# An antibody Fv against a Pirellulaceae STAS domain protein

Target, a STAS domain protein from Pirellulaceae: MFQCSKQGSVFVLSGNDPLSRDHTLELAGHCDNCFGHGQPKIVFDLRNVPLLDSAGLEFLLDLRDRCLRHGGAVQLAAPNPLCQEILQATELQRDFTIWDDLVSAVGSFSR

Starting Fv, with its heavy chain (HC) and light chain (LC) each numbered sequentially: VH: EVQLVQSGAEVKKPGSSVKVSCKASGGSFRQNKFSWVRQAPGQGLEWMGVIVPLVDWTNYAQKFQGRVTITADESTSTAYMELSSLRSEDTAVYYCARRGDGKEGQRNFGYWGQGTLVTVSS VL: NFMLTQPHSVSESPGKTVTISCTRSSGSIDDEDVQWYQQRPGSAPTTVIYDDSKRPSGVPDRFSGSIDSSSNSASLTISGLKTEDEADYYCQSYDSSLRSAVFGGGTKLTVL

Structure prediction before any mutation:
């Protein structure tokens, strides 16, 4: 199950299911709520996400592109060791800033 | 000890397909990445694509998009490359390669198969 | 995307030193690490330099790699040339936007 919360102007996506094909429709619904309020500021909290598959990776790239088109950004926080290996092997660490914890990622939107 | 053992040479007609295998041993198969690189006679090395078996993530060079399919079978620790709609210019030695170990760059091809000659002739 | 350009051939006498260049056509050579491979006739390539200047275990220290940011190039230098060094040499880098490996065109080294 995935959920969306707000910390100041930042939307925080989180959940404990795999980021996979079976969950991308649910995630798309939460992400729609992040748009239409100015520049989107999104953190995807991966702390409890056990796995990323190829559909989940494509979803992250699509989300990033959508945020950029609206003048915003998406940050990733706290991936587990397996998800870190997946992001590294697929080279997605080049497309995202990955933070060790949620607080740092949310803080990235303020100086 | 890491070893990559490829399937034997093949002779194919234009318009057909070829599927080359690469059996890996001596390391973690699913947590590595495997590339396919070809070399036409007297020519240089040409990167075709890569697979990350853990997530079945693939990426192909634009030149081969639509003709190449790279797959992996974790149960046999074997990567595959299939090239369709073969032409005479696809005559080449096809290599599989795995990333290097440890802290060395993840873009280093640290281990290579022996190569598979595919000849496309009418 | 970019190309890596190498001289087609180089030659030098045993005991001497040769340098093989690898020039990046666009973007900076500093953006991604450069690897070098040796390929003897009939054999698969093997790594002689990775991460710009590092040698795998078993590669003699007469093989060295370097980067020249001002010429936007990498170099493989082989000192104390031996006849067994006669081979084709390829540089390789990475295009992060395409997530693709890029090889140079290769250099045939002849040891006269």
């Amino acid at each position: 199950m995935f959920q969306c919360s707000k910390q100041g102007s930042v939307f925080v996506l989180s959940g404990n299911d795999p980021l996979s094909r079976d969950h991308t429709l649910e995630l798309a619904g939460h992400c729609d709520n992040c748009f239409g309020h100015g520049q989107p500021k999104i953190v995807f909290d991966l702390r409890n996400v056990p796995l990323l598959d190829s559909a989940g990776l494509e979803f992250l790239l699509d989300l990033r592109d959508r945020c950029l088109r609206h003048g915003g950004a998406v940050q990733l926080a706290a991936p587990n060791p397996l998800c870190q290996e997946i992001l590294q092997a697929t080279e997605l660490q080049r497309d995202f800033t990955i933070w060790d914890d949620l607080v740092s990622a949310v803080g990235s939107f303020s100086r | 000890e890491v070893q990559l053992v490829q399937s034997g040479a093949e002779v194919k007609k234009p318009g057909s397909s070829v599927k080359v295998s690469c059996k890996a041993s001596g390391g973690s198969f699913r947590q590595n990445k495997f590339s396919w690189v070809r070399q036409a006679p007297g020519q240089g090395l040409e990167w075709m694509g890569v697979i990350v078996p853990l997530v079945d993530w693939t990426n192909y060079a634009q030149k081969f998009q639509g003709r190449v399919t790279i797959t992996a079978d974790e149960s046999t620790s074997t990567a595959y490359m299939e090239l369709s709609s073969l032409r005479s210019e696809d005559t080449a030695v096809y290599y599989c390669a795995r990333r290097g170990d440890g802290k060395e760059g993840q873009r280093n091809f640290g281990y290579w198969g022996q190569g598979t000659l595919v000849t496309v002739s009418s | 995307n970019f190309m890596l350009t190498q001289p087609h051939s180089v030659s030098e006498s045993p005991g001497k030193t040769v340098t093989i260049s690898c020039t990046r056509s666009s973007g900076s050579i500093d953006d991604e690490d450069v690897q070098w491979y040796q390929q003897r006739p009939g054999s698969a390539p093997t790594t002689v330099i990775y991460d710009d200047s590092k040698r795998p275990s078993g590669v003699p220290d007469r093989f060295s790699g370097s980067i020249d940011s001002s010429s936007n190039s990498a170099s493989l230098t082989i000192s104390g040339l031996k006849t067994e060094d006669e081979a084709d040499y390829y540089c390789q880098s990475y295009d992060s936007s395409l997530r693709s490996a890029v090889f140079g065109g290769g250099t045939k080294l002849t040891v006269l």

Nothing here is measured experimentally; all structures and binding effects are computational predictions.

## CDR-H3, CDR-L3 and neighbouring loops

The first candidate is HC Q106V + LC R99Y, and its predicted binding is, in short, far worse. In the starting design, HC Q106 rests against target Q88, while LC R99 hydrogen-bonds to the backbone of target T90, lies against E91 and forms a salt bridge with D95. Tyrosine cannot supply that charge, but the candidate has no reliable bound structure, and either substitution could be responsible. The starting design remains the template, the design on which the next candidate is built.

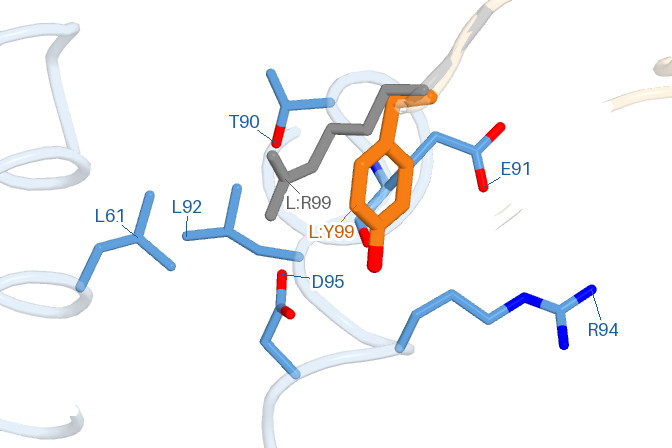
LC R99Y overlaid on the template's pose, with the old side chain gray, the new one orange and target residues, including T90, E91 and D95, blue. Each close-up shows one of several predicted models, with close polar atoms joined by dashes; some don't hold up in repeat predictions, and the text doesn't count them.

With HC D56G + LC Y94F, computed binding is essentially unaffected. HC D56 only grazes target S54, so glycine gives up little, and LC F94 lies against target E91 as the tyrosine does. Contacts appear between HC V52 and target T90 and between HC R107 and target R94, without a net benefit. Neither substitution is kept.

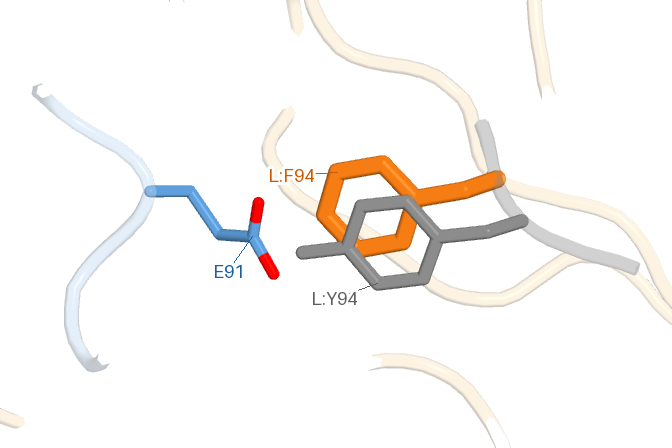
LC Y94F beside target E91.

With HC K33G + HC Q106S, the modelled association with the target seems to improve. Glycine gives up the salt bridge from HC K33 to target E91, and HC 106 trades its contact with target Q88 for a light touch on E91 and R94.

The pose also shifts. HC Q31 gains a hydrogen bond to target E85, HC V52 meets target T90, and HC L54 moves from target L82 to E85, while LC Y94 and LC R99 leave target E91. The smaller side chains may allow a better overall fit, though neither can be credited alone. This candidate becomes the template.

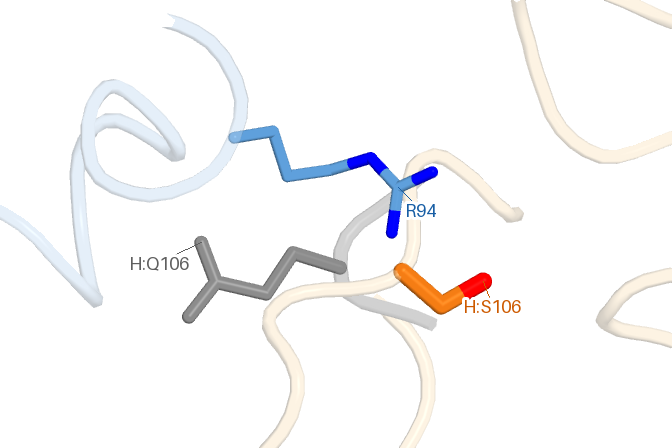
HC Q106S near target R94, with the old binder overlaid on the new pose.

## CDR-H2 and the light-chain loops

The HC W57V + LC E32Y candidate is likely to bind far less avidly than the template, and is set aside. HC W57 spreads across target S54, L57, L61, T90 and L92, a largely nonpolar patch that valine is probably too small to cover. LC E32 pairs with target R94 but also sits near the like-charged D95, and tyrosine removes both charge effects. No dependable pose emerges to show which change matters more.

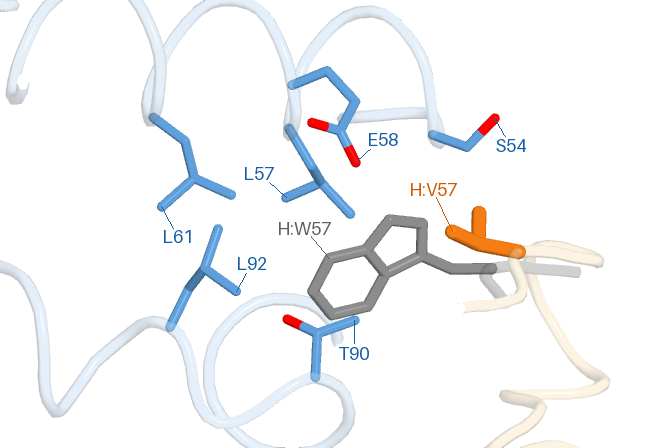
HC W57V overlaid on the template's pose, among target S54, L57, E58, L61, T90 and L92.

The HC V55H + LC R99V candidate loses a great deal of predicted affinity. In the template, HC V55 sits against target I86 and LC R99 against target L61. Histidine brings a larger, polar ring to a hydrophobic contact, and valine lacks arginine's reach. Either might spoil the fit, but the candidate cannot be placed with confidence. The template stands.

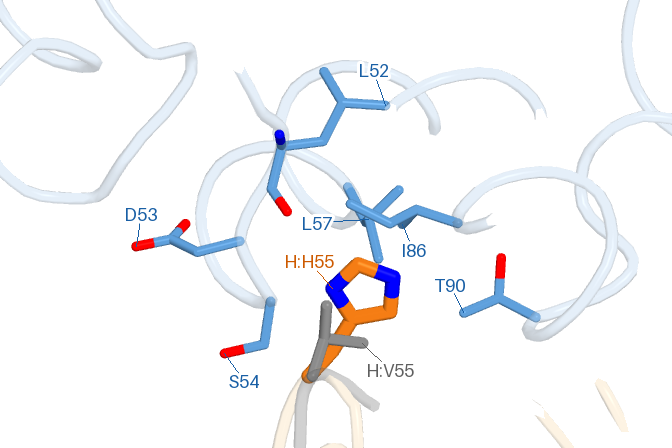
HC V55H overlaid on the template's pose, near target D53, S54, I86 and T90.

Summed up briefly, the prediction for HC L54I is much worse. Leucine contacts both target E85 and I86, whereas isoleucine keeps only I86. A new backbone hydrogen bond from HC G105 to target R94 does not compensate. Because the two side chains are isomers, shape is the likely cause: isoleucine branches closer to the backbone and may fit this helix surface poorly. Leucine stays.

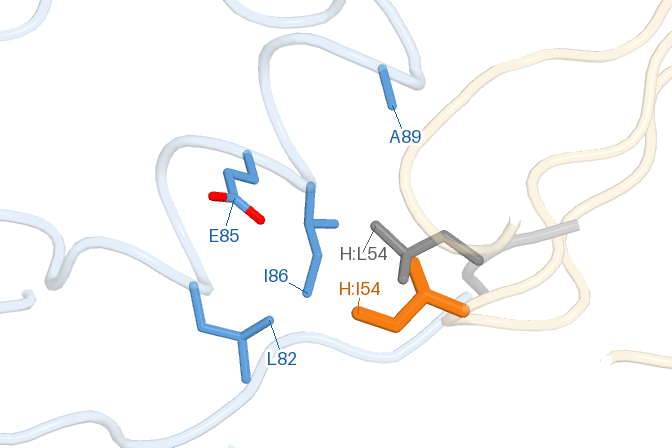
HC L54I beside target L82, E85, I86 and A89.

As for LC Y94F alone, predicted binding improves. Neither tyrosine nor phenylalanine holds a lasting contact with the target in this pose, so the contacts do not explain the gain. The same substitution is part of a neutral pair on the starting design, which suggests that its effect depends on context. LC F94 joins the template.

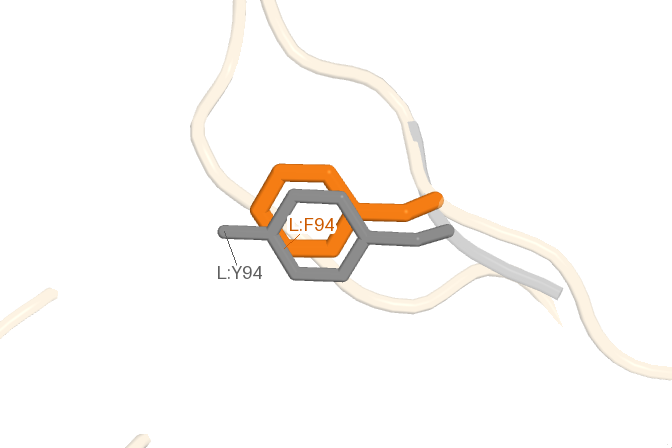
LC Y94F, with no target residue close enough to be drawn.

## The loops facing target E85 to D95

With HC R107T, the modelled association seems to deteriorate sharply. HC R107 forms salt bridges with target E91 and D95, hydrogen-bonds to the E91 backbone and lies against target R94 despite their like charges. Short, neutral threonine presumably cannot span these acidic residues, and no trustworthy pose is found for it. The template keeps its arginine.

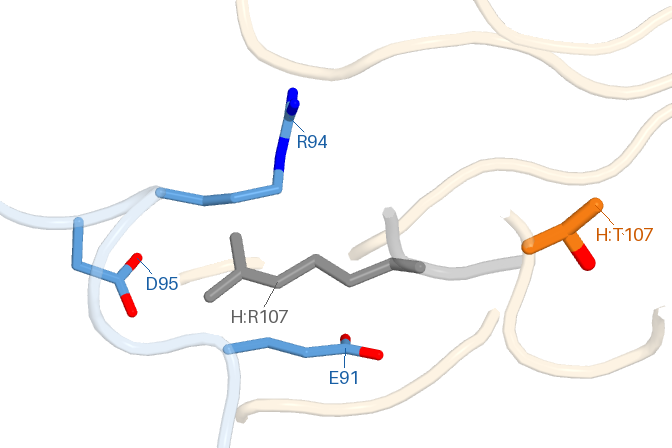
HC R107T overlaid on the template's pose, facing target E91, R94 and D95.

The HC S106H + LC R99M candidate is expected to bind less avidly than the template. Histidine presses against target E91 and R94, which serine only brushes. Methionine preserves the contact with target L61 but loses the salt bridge to D95.

Elsewhere, hydrogen bonds involving backbone atoms link HC R99 to target Q88, HC R107 to target E91 and LC S96 to target R64. However, HC W57 leaves target L61 and L92, and HC R107 loses its salt bridge to target E91. These losses appear to outweigh the additions, and the pair is dropped.

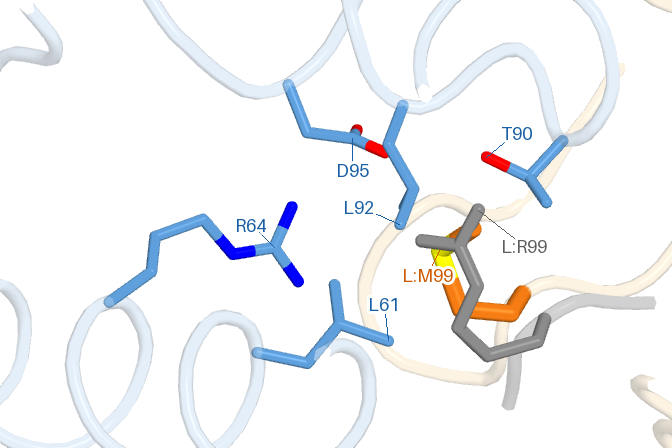
LC R99M among target L61, R64, T90, L92 and D95.

The HC Q31S + HC G102E candidate gains predicted affinity. Serine keeps the hydrogen bond to target E85 without glutamine's packing, and HC E102 just reaches target Q88, where glycine makes no lasting contact. HC R99 gains a hydrogen bond to the backbone of target Q88, while LC E32 loses its salt bridge to target R94. A small adjustment of the loops may underlie the gain, which cannot be assigned to either substitution. Both enter the template.

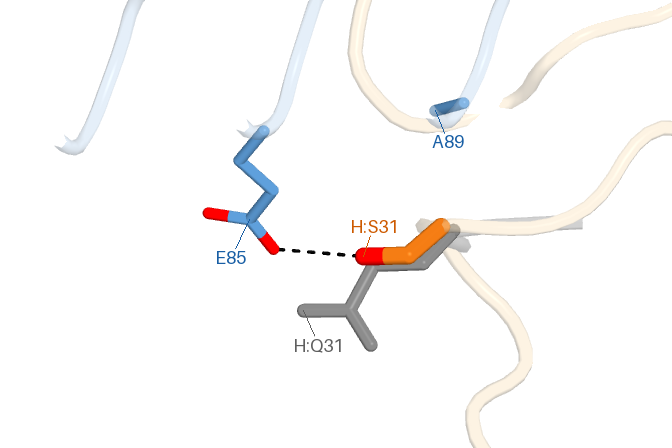
HC Q31S beside target E85 and A89.

The computed verdict on HC R107H is simple: far worse. Histidine still touches and hydrogen-bonds to target E91 and R94, but the salt bridges to E91 and D95 are gone. Target R94 switches partners from LC D33 to LC E32, which no longer sits close to target D95. LC R99 gains a hydrogen bond to the backbone of target T90, and HC W57 loses one to target E58. Histidine is mostly uncharged at neutral pH, so hydrogen bonding alone seems a poor replacement for arginine's charge and reach. The template is unchanged.

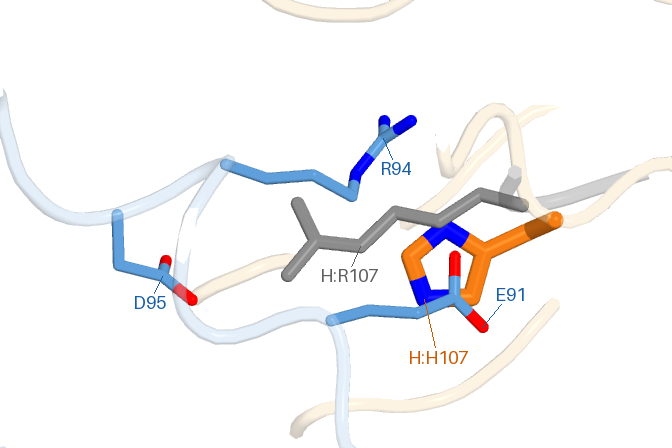
HC R107H facing target E91, R94 and D95.

## The surface around target L61

Turning to LC R99W, predicted binding suffers badly. Arginine does two jobs here, leaning on target L61 and pairing with target D95. Tryptophan is rigid, bulky and uncharged, and yields no convincing pose. This single substitution shows that the position matters in its own right. Since tyrosine, valine and methionine also appear only in poorer candidates, a long, flexible, positive side chain is probably what suits it. Arginine is retained.

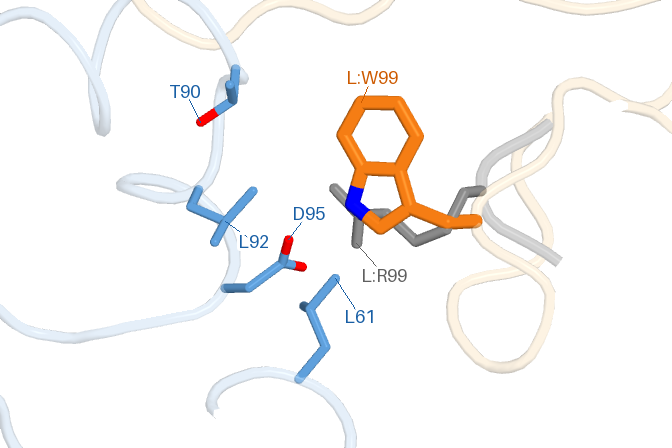
LC R99W near target L61, T90, L92 and D95.

With HC W57Y + HC E102G, the modelled association seems to weaken greatly. Tryptophan covers target S54, L57, E58, L61, T90 and L92 and hydrogen-bonds to E58, while tyrosine reaches only S54 and T90. HC 102 still skims target Q88 as glycine, but HC R99 loses its hydrogen bond to that residue's backbone. HC E104 gains a backbone hydrogen bond to target Q93. Uncovering the target leucines is a plausible cause, although the return to glycine may contribute. Neither change is kept.

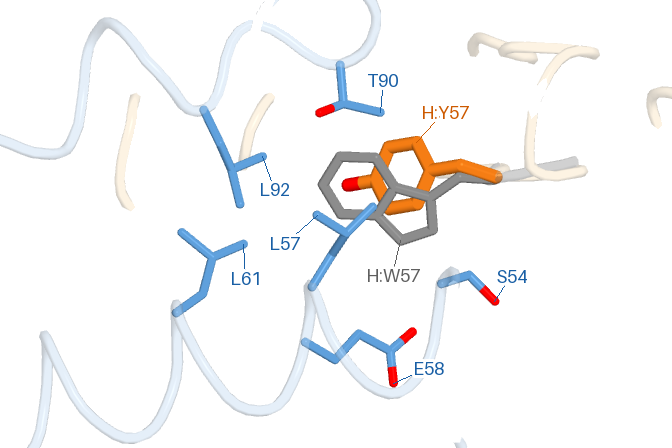
HC W57Y among target S54, L57, E58, L61, T90 and L92.

## The charged patch around target E91

The HC R107H + LC L98K candidate is predicted to bind less avidly than the template, and is not carried forward. Histidine keeps a backbone hydrogen bond and packing with target E91, but again forms no salt bridges. The setback is smaller than with HC R107H alone, so lysine may help. The contacts do not say how, since LC 98 has no steady hold on the target as either residue.

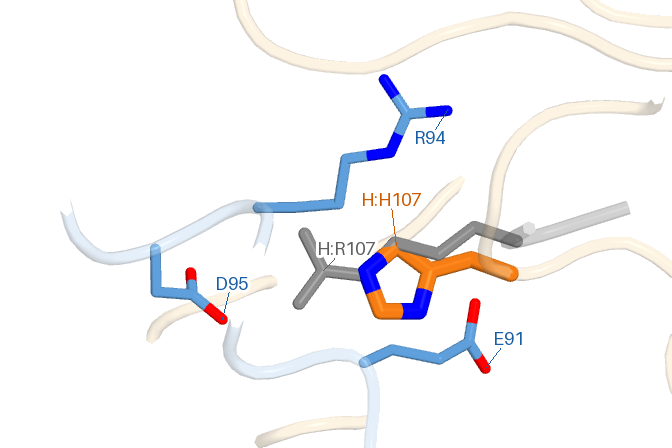
HC R107H beside target E91, R94 and D95.

The HC G33E + HC R107H candidate loses much of its computed affinity. HC G33 lies just within reach of target A89, so glutamate could crowd that spot and add negative charge near an acidic surface. No reliable pose is available to check this, and losing the salt bridges of HC R107 could account for the result by itself. The template stays as it is.

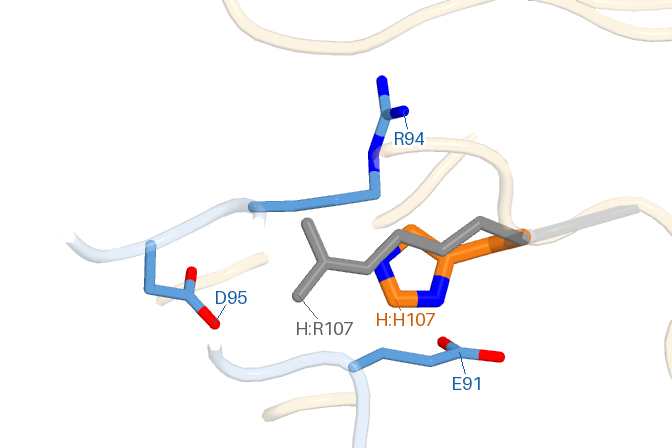
HC R107H overlaid on the template's pose, near target E91, R94 and D95.

## The whole interface

The best design carries HC Q31S + HC K33G + HC G102E + HC Q106S + LC Y94F. It is predicted to bind far better than the starting design, and its interface is modelled with confidence.

Final sequences: VH: EVQLVQSGAEVKKPGSSVKVSCKASGGSFRSNGFSWVRQAPGQGLEWMGVIVPLVDWTNYAQKFQGRVTITADESTSTAYMELSSLRSEDTAVYYCARRGDEKEGSRNFGYWGQGTLVTVSS VL: NFMLTQPHSVSESPGKTVTISCTRSSGSIDDEDVQWYQQRPGSAPTTVIYDDSKRPSGVPDRFSGSIDSSSNSASLTISGLKTEDEADYYCQSFDSSLRSAVFGGGTKLTVL

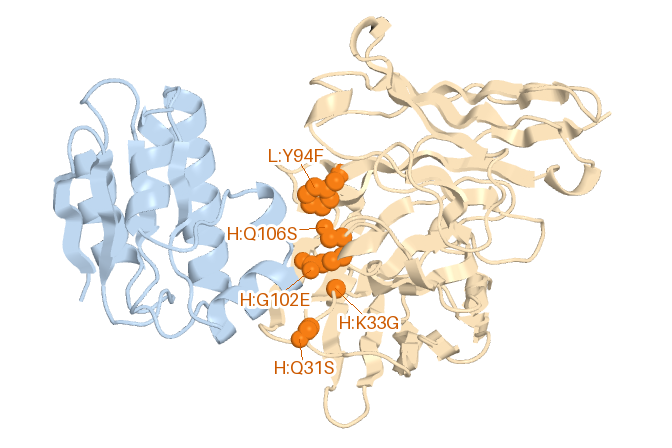
The final complex, with the target pale blue, the binder pale orange and the side chains that differ from the start as orange spheres.

The predictions favor a binder that covers the target's nonpolar surface with closely fitting CDR-H2 side chains. That means a broad tryptophan at HC 57 over target L57, L61 and L92, with a hydrogen bond to E58, and a leucine at HC 54 against target E85 and I86. Valines at HC 52 and HC 55 complete the cover over target A89, T90 and I86.

They also favor long, positive side chains at the acidic patch: HC R107 for target E91 and D95, and LC R99 for target D95 and nearby L61. Around these, LC D33 pairs with target R94, HC R99 hydrogen-bonds to the backbone of target Q88, and HC S31 hydrogen-bonds to target E85. Small residues at HC 31, 33 and 106 and glutamate at HC 102 are favored on the evidence of paired substitutions only, and phenylalanine at LC 94 is favored without a direct contact.

The predictions argue most clearly against replacing HC R107 or LC R99 with uncharged residues, and against even the conservative change to isoleucine at HC 54. Paired substitutions also warn, less conclusively, against shrinking HC W57 or placing a polar ring at HC 55.